Mutating an antibody Fv against HPr

The target is the phosphocarrier protein HPr from Halobacteroidaceae: MVTKEVKIKNQTGLHARPAALLVDVANKFESELKIIHGNKEANVKSIISLISLAIGCDDAVIIQGDGVDEEEAVAEIATIIKGKFNE

The starting Fv, numbered sequentially along each chain: VH: QVQLVQSGAEVKKPGASVKVSCKASGYTFTEHATNWVRQATGQGLEWMGGMIALVGLTGYAQKFQGRVTMTTNTAISTAYMELSSLRSEDTAVYYCVRPPEDGSDSKGGEQTAPWGQGTLVTVSS VL: QSVLTQPPSASGTPGQRVTISCSGSSSDLDRFVISWYQQLPGTAPKLLIYSNKNRASGVPDRFSGSKSGTSASLAIGGLQSEDEADYYCAALRFGSGIVYVFGGGTRLTVL

Modelled complex:
Amino acid sequence: MVTKEVKIKNQTGLHARPAALLVDVANKFESELKIIHGNKEANVKSIISLISLAIGCDDAVIIQGDGVDEEEAVAEIATIIKGKFNE
Amino acid sequence: QVQLVQSGAEVKKPGASVKVSCKASGYTFTEHATNWVRQATGQGLEWMGGMIALVGLTGYAQKFQGRVTMTTNTAISTAYMELSSLRSEDTAVYYCVRPPEDGSDSKGGEQTAPWGQGTLVTVSS
Amino acid sequence: QSVLTQPPSASGTPGQRVTISCSGSSSDLDRFVISWYQQLPGTAPKLLIYSNKNRASGVPDRFSGSKSGTSASLAIGGLQSEDEADYYCAALRFGSGIVYVFGGGTRLTVL
Repeated sequence: MVTKEVKIKNQTGLHARPAALLVDVANKFESELKIIHGNKEANVKSIISLISLAIGCDDAVIIQGDGVDEEEAVAEIATIIKGKFNE
Repeated sequence: QVQLVQSGAEVKKPGASVKVSCKASGYTFTEHATNWVRQATGQGLEWMGGMIALVGLTGYAQKFQGRVTMTTNTAISTAYMELSSLRSEDTAVYYCVRPPEDGSDSKGGEQTAPWGQGTLVTVSS
Repeated sequence: QSVLTQPPSASGTPGQRVTISCSGSSSDLDRFVISWYQQLPGTAPKLLIYSNKNRASGVPDRFSGSKSGTSASLAIGGLQSEDEADYYCAALRFGSGIVYVFGGGTRLTVL
């Protein structure tokens, strides 16, 4: 199991289009993938779960991966977030 | 009970438009994707477009871009598909469908993928 | 053209195990979460398998799905005459928007 903390830097936070991008990327990996914010968590492979977190700009989140490709998965998701979801 | 019920069969002339409705029940309509798929006699399934109303996420197949319009009335949990400039090749059964979803969502998305009963649209000269 | 490719037909005898393949380009299939539908003549498709390997509610154990790398498969064990139908693999994807990809379908004949 691998975790990485990242800060959300895009102006609109984790809204529909950033969430859709994360889901598409996450589906590439076999690992279970979660985004954790405070006491709430979301399955990165579920767009409704992600949007329900209501994560905004400047919120810090923990990316968690657990599986055979956990390190690559967490790294790629962190890269997408740091690149502001290609916005 | 999760269910999609569609409007009845239509007969149209070339150049006309058709609007098919799809009423959802047994689940929160706006939180799930609703997609439109058609099937001509003896042919495979052909995706036309889809949307998730709650988040405004949409997509249209390139083949239908400019001819298809998808709308919703969330107050009555109903999706609509309108296809314009009809041609004889548009004769098909039109389905609405909620695709299965991956995840731990307590709604029955991972165990069901309801399809409407289908709406036959016949376009003839 | 379809992104997901299936053989146009398959056949077997009662009691046999039959598999139906679903393939795409290596880069495309890696991101696909595969579902399988059964379509009996004159009816809407019915979900058999979701999330690559999970059986939908009410689907018998003799139906199974798998995915490995660039290949996905539906297996039907203990083949029965009522299994004669069309079978489709499909994937709902999210990129710049929604895309629902269907394979071309496989007609299964029970001899």

Every structure and effect on binding below is a computed prediction, presumably a sensible estimate, and none has been measured.

What does VL R93H+S96Y do to the starting design? VL R93 forms a salt bridge with HPr's D24, while VL S96 has no steady contact. Predicted affinity falls, and the starting design remains the running best. The variant cannot be placed reliably on the target. A short, mostly neutral histidine probably cannot replace arginine's charge pairing, though the tyrosine may contribute.

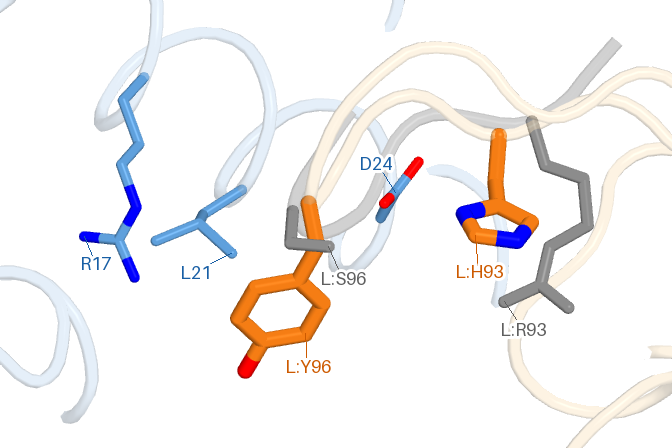
VL R93H+S96Y near HPr's R17, L21 and D24, with old side chains gray, new ones orange and target residues blue. Each close-up shows one of several predicted models, with close polar atoms joined by dashes; the discussion ignores those that don't recur across predictions.

How does VH E31K+E101D fare? VH E31 grazes HPr's I48, and VH E101 makes no lasting contact. Predicted affinity rises, making this the running best. The pose shifts: VH D101 hydrogen-bonds to HPr's S46 and packs against S46 and I48, while VH K31 brushes I48 and S52. VH H32 now meets I48, the backbone of VH D102 hydrogen-bonds to N43, and VL F94 leaves V23. The shorter acid may sit better beside the serine hydroxyl, but the mutations share the credit.

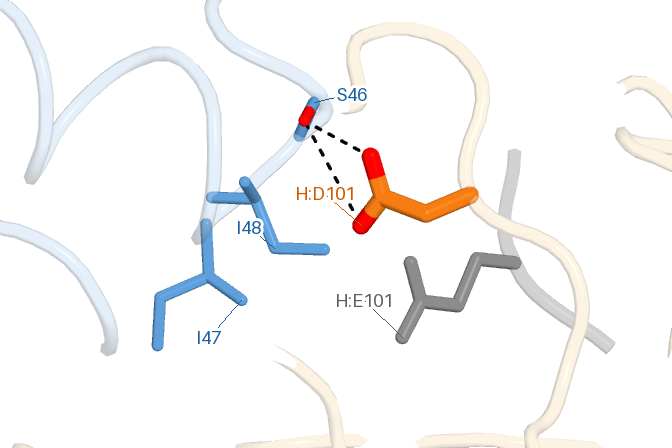
VH E101D near HPr's S46, I47 and I48.

What follows from VH K31D+D101E? VH K31 lightly touches HPr's I48 and S52, and VH D101 engages S46 and I48. Predicted affinity falls sharply. No dependable pose emerges. Both positions are acidic again, with glutamate back at 101, which plausibly undoes the previous gain.

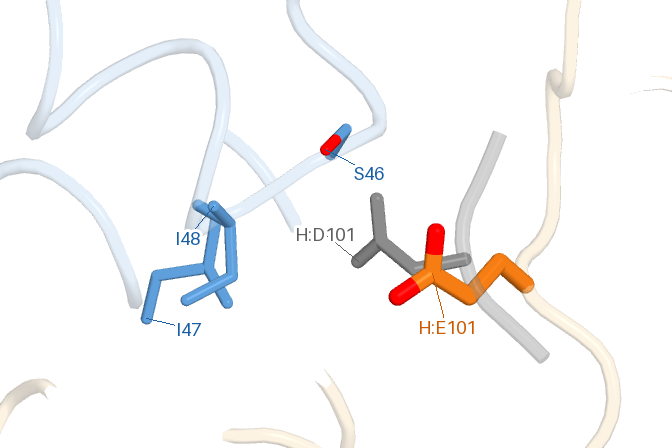
VH D101E beside HPr's S46, I47 and I48.

Now take VH D102N with VL F94P: what happens? The backbone of VH D102 hydrogen-bonds to HPr's N43, and VL F94 rests on I47. There is a large fall in predicted affinity. The binding position becomes uncertain. Asparagine could in principle keep a backbone bond, whereas proline removes an aromatic ring and constrains CDR-L3, so it is the likelier, though unproven, cause.

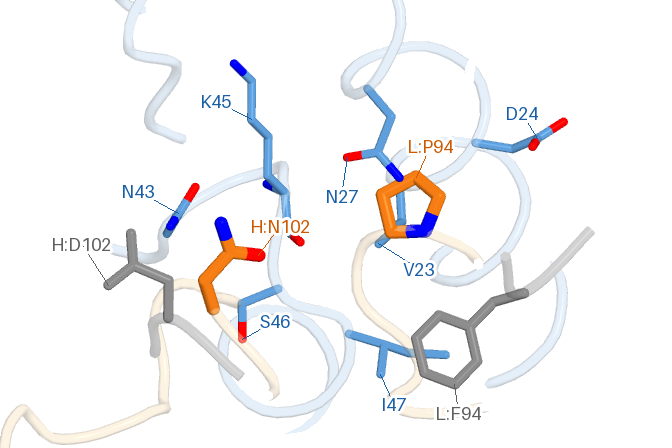
VL F94P and VH D102N, overlaid on the earlier pose, near HPr's V23, N43 and I47.

What is the effect of VH K31E with VL R31K? VH K31 skims HPr's I48 and S52. VL R31 packs against D24 and the like-charged K28, forms a salt bridge with D24 and makes a backbone hydrogen bond to N27. Predicted affinity falls steeply. The model finds no convincing placement. Lysine keeps the charge but lacks arginine's broad, flat hydrogen-bonding group, and the returning glutamate may also cost something.

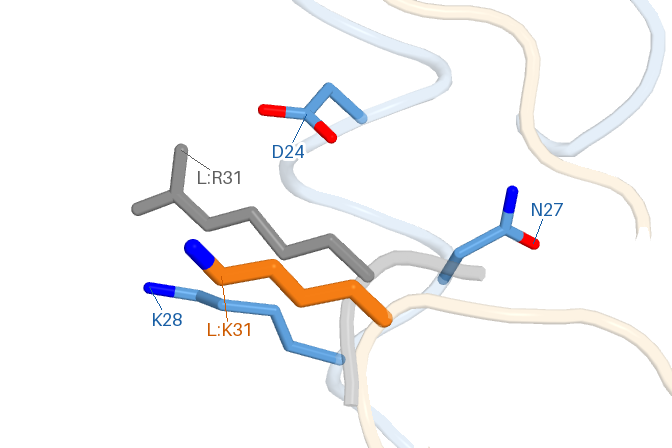
VL R31K near HPr's D24, N27 and K28.

Where does VH G103M with VL D30E lead? VH G103 just reaches HPr's S46 and S49, and VL D30 just reaches N27 and K28. Predicted affinity falls. VH M103 packs against S49, VL E30 packs against K28, and VL S96 gains a backbone hydrogen bond to R17. However, VH D101 loses its bond to S46 and its packing on I48, which seems to outweigh those additions.

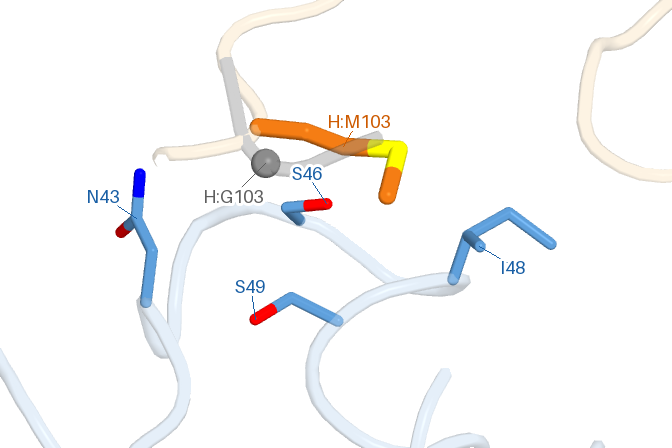
VH G103M near HPr's N43, S46, I48 and S49.

How about VH S104L with VL F94L? VH S104 grazes HPr's I48, and VL F94 lies against I47. This pair brings a steep fall in predicted affinity. Its pose is unresolved. Leucine is hydrophobic but may not cover I47 as a flat ring does, and extra bulk in CDR-H3 could also interfere.

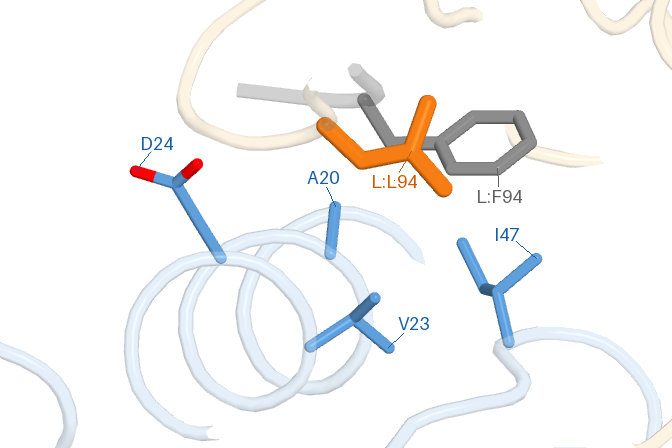
VL F94L near HPr's A20, V23, D24 and I47.

What comes of VL F94Y+G95A? VL F94 contacts HPr's I47, while VL G95 brushes R17, A20 and D24. Predicted affinity rises, and both mutations enter the running best. VL Y94 packs against A20 as well as I47, and VL A95 lightly touches A20 and D24. Tyrosine preserves the ring and alanine may steady the loop, but their contributions are not separated.

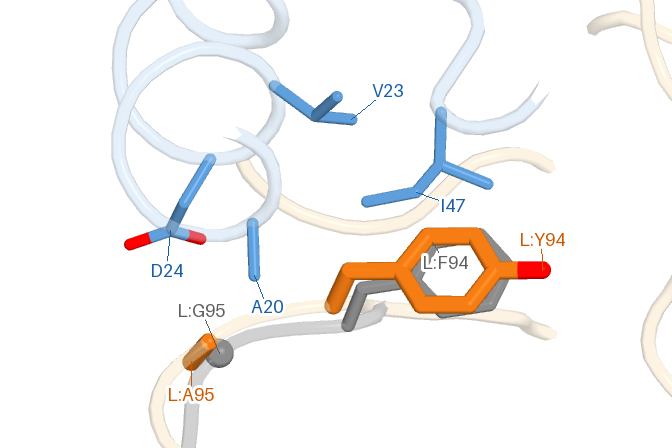
VL F94Y+G95A near HPr's A20, V23, D24 and I47.

What does VH K31D+D101E do in this new background? VH K31 skims HPr's I48, I51 and S52, and VH D101 still bonds to S46 and packs against S46 and I48. Predicted affinity again falls sharply. This time there is a pose to inspect: VH D31 packs against I48, VH E101 only grazes it, and both the S46 bond and the backbone bond from VH D102 to N43 are gone. Glutamate's extra methylene probably misplaces the carboxylate.

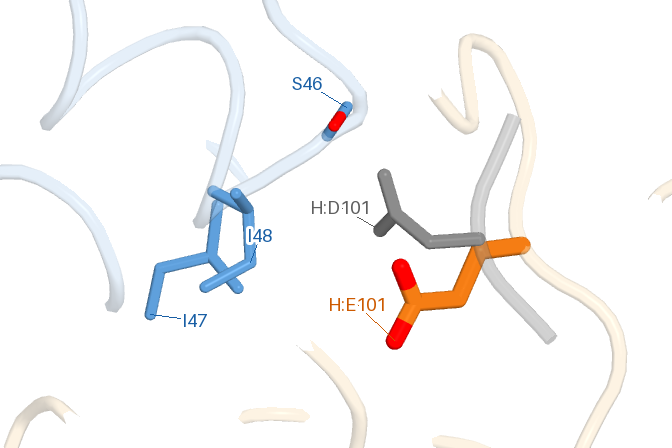
VH D101E with HPr's S46, I47 and I48.

And if VH D101Y is paired with VL Y94F? VH D101 sits against HPr's S46 and I48, and VL Y94 against A20 and I47. Predicted affinity falls. In a shifted pose, VL F94 packs against A20, V23 and I47 and makes a backbone hydrogen bond to D24. VH Y101 has no steady partner, however, and VH D102 loses its bond to N43. The light-chain contacts apparently cannot compensate for those lost in CDR-H3.

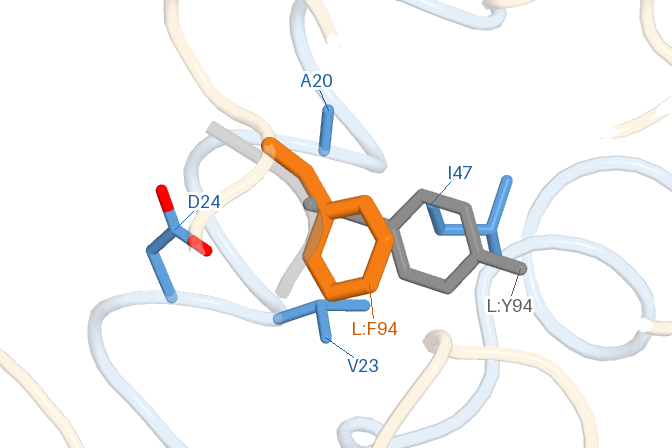
VL Y94F near HPr's A20, V23, D24 and I47.

How does CDR-H2 respond to VH I52M+A53P? VH I52 packs against HPr's I47, and VH A53 has no consistent contact. Predicted affinity rises, so the pair is carried forward. VH M52 stays on I47, VH P53 has no steady partner, and VH K31 gains a hydrogen bond to HPr's S52. Flexible methionine or a proline-stiffened loop may improve the fit, though the contacts do not show which.

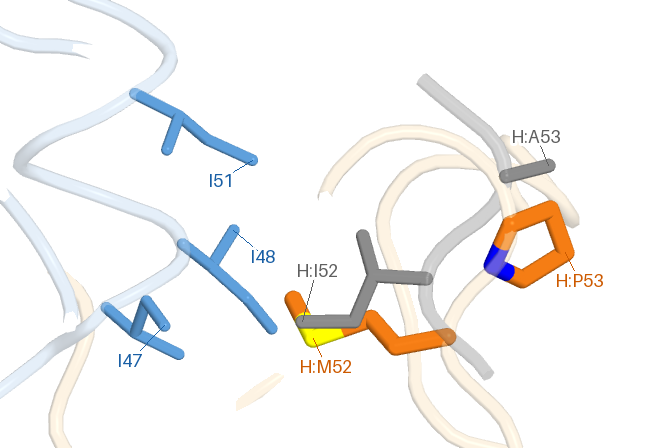
VH I52M+A53P near HPr's I47, I48 and I51.

What would VH V55R+E110S do? VH V55 nestles against HPr's A16, I47 and I51, while VH E110 grazes I48. Predicted affinity falls a long way. No trustworthy pose results. A long, charged arginine probably suits that nonpolar patch poorly, although the serine's effect is unknown.

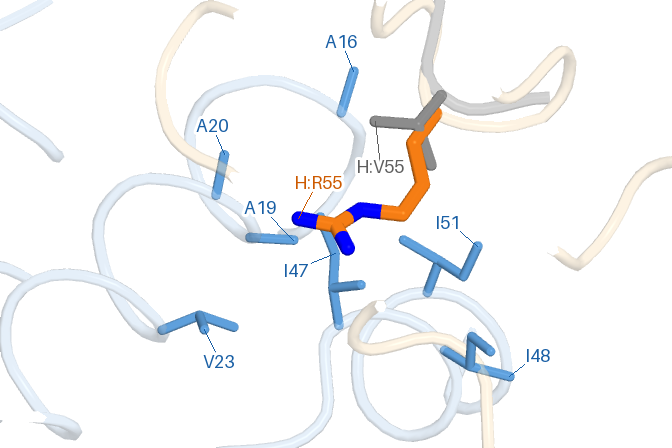
VH V55R, overlaid on the earlier pose, near HPr's A16, I47 and I51.

What happens with VH L54I and VL D30A? VH L54 has a glancing contact with HPr's I51, as VL D30 does with N27 and K28. The fall in predicted affinity is large. VH I54 packs against I51 and VL A30 keeps the light contacts, but VH K31 loses its bond to S52. Removing an acid near K28 might also matter, yet these modest changes do not explain the size of the fall.

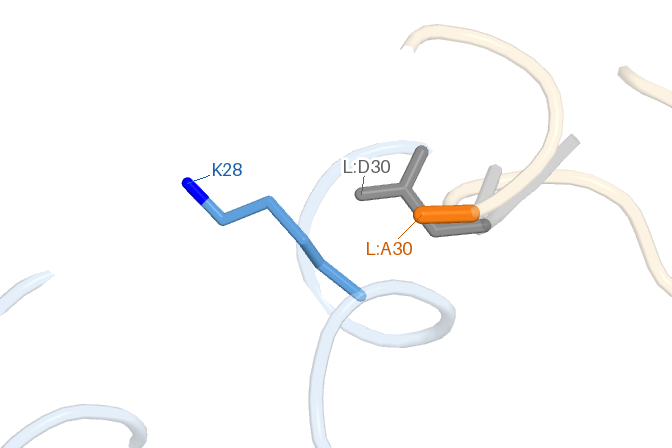
VL D30A beside HPr's K28.

How does VH D101Y fare alongside VL R31K? VH D101 engages HPr's S46 and I48, and VL R31 lies against D24 and K28, with a salt bridge to D24. Predicted affinity falls heavily. The complex has no reliable arrangement. Each mutation has already appeared in a setback, and together they probably disturb polar anchors on both chains.

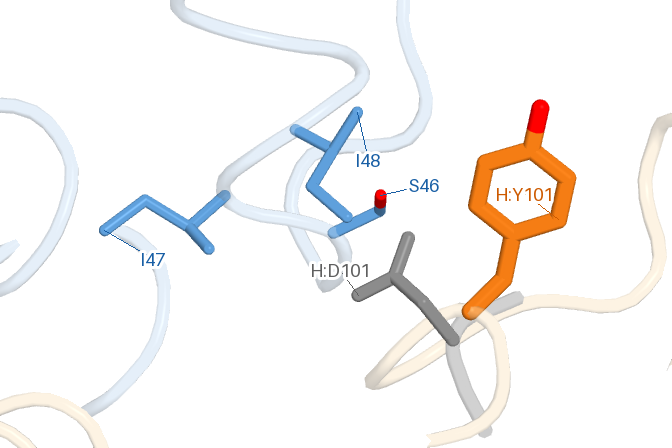
VH D101Y near HPr's S46, I47 and I48.

What is the result of VL D30E+Y94K? VL D30 brushes HPr's N27 and K28, and VL Y94 rests on I47. Here predicted affinity falls sharply. The variant's position on the target is unclear. Lysine brings a charge to a hydrophobic contact and removes the ring, a plausible cause, though VL D30E also featured in an earlier loss.

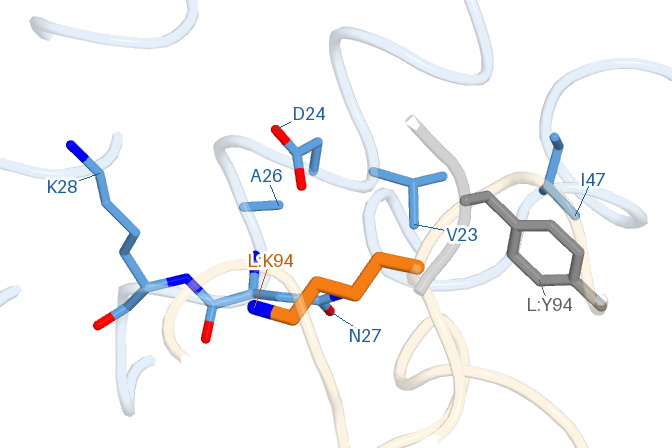
VL Y94K, overlaid on the earlier pose, near HPr's V23, D24, N27 and I47.

What does CDR-H3 make of VH D101T+D102N? VH D101 bonds to HPr's S46 and packs against S46 and I48, while VH D102 bonds to N43 through backbone and side chain. Predicted affinity falls steeply. The pose shifts, leaving VH T101 without a steady contact and VH N102 bonded to N27. VH M52 gains I48 and VL Y94 trades I47 for V23, while VH K31 loses S52 and VH H32 loses I48. The aspartates likely help hold the antibody in register.

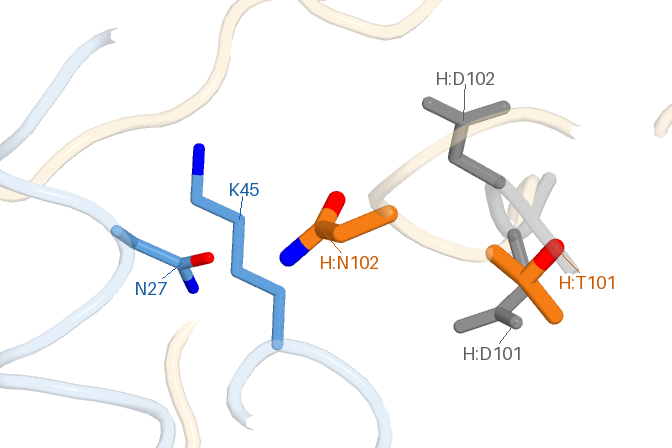
VH D101T+D102N, with the old binder overlaid on the new pose, near HPr's N27 and K45.

The overall best carries VH E31K+I52M+A53P+E101D and VL F94Y+G95A. Its predicted affinity is far above that of the start, and its interface is modelled with moderate confidence.

Its sequence is: VH: QVQLVQSGAEVKKPGASVKVSCKASGYTFTKHATNWVRQATGQGLEWMGGMMPLVGLTGYAQKFQGRVTMTTNTAISTAYMELSSLRSEDTAVYYCVRPPDDGSDSKGGEQTAPWGQGTLVTVSS VL: QSVLTQPPSASGTPGQRVTISCSGSSSDLDRFVISWYQQLPGTAPKLLIYSNKNRASGVPDRFSGSKSGTSASLAIGGLQSEDEADYYCAALRYASGIVYVFGGGTRLTVL

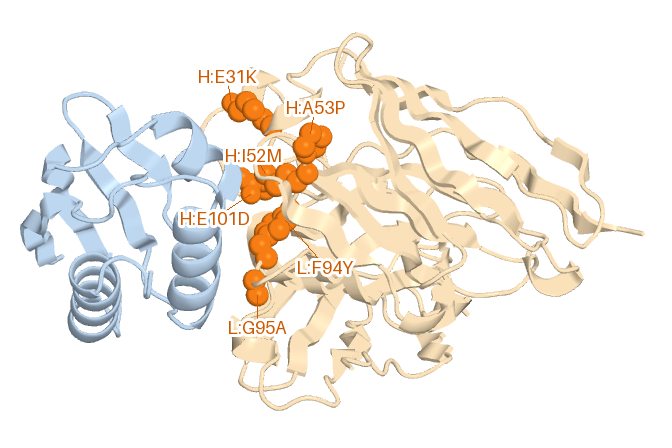
The final complex, with HPr pale blue, the Fv pale orange and side chains that differ from the start as orange spheres.

The predictions favor hydrophobic packing secured by well-placed polar contacts, although the paired mutations leave each residue's share uncertain. HPr's nonpolar patch of A16, I47, I48 and I51 suits valine at VH 55, methionine at VH 52, histidine at VH 32 and an aromatic ring at VL 94. The best design also has proline at VH 53 and alanine at VL 95. For the polar contacts, the predictions favor aspartates at VH 101 and 102 facing HPr's S46 and N43, lysine at VH 31 facing S52, and arginines at VL 31 and 93 pairing with D24. They argue against charges on the hydrophobic patch, losing the ring at VL 94, acids at VH 31, replacing either arginine, and any new contact that costs VH D101 its hold on HPr's S46.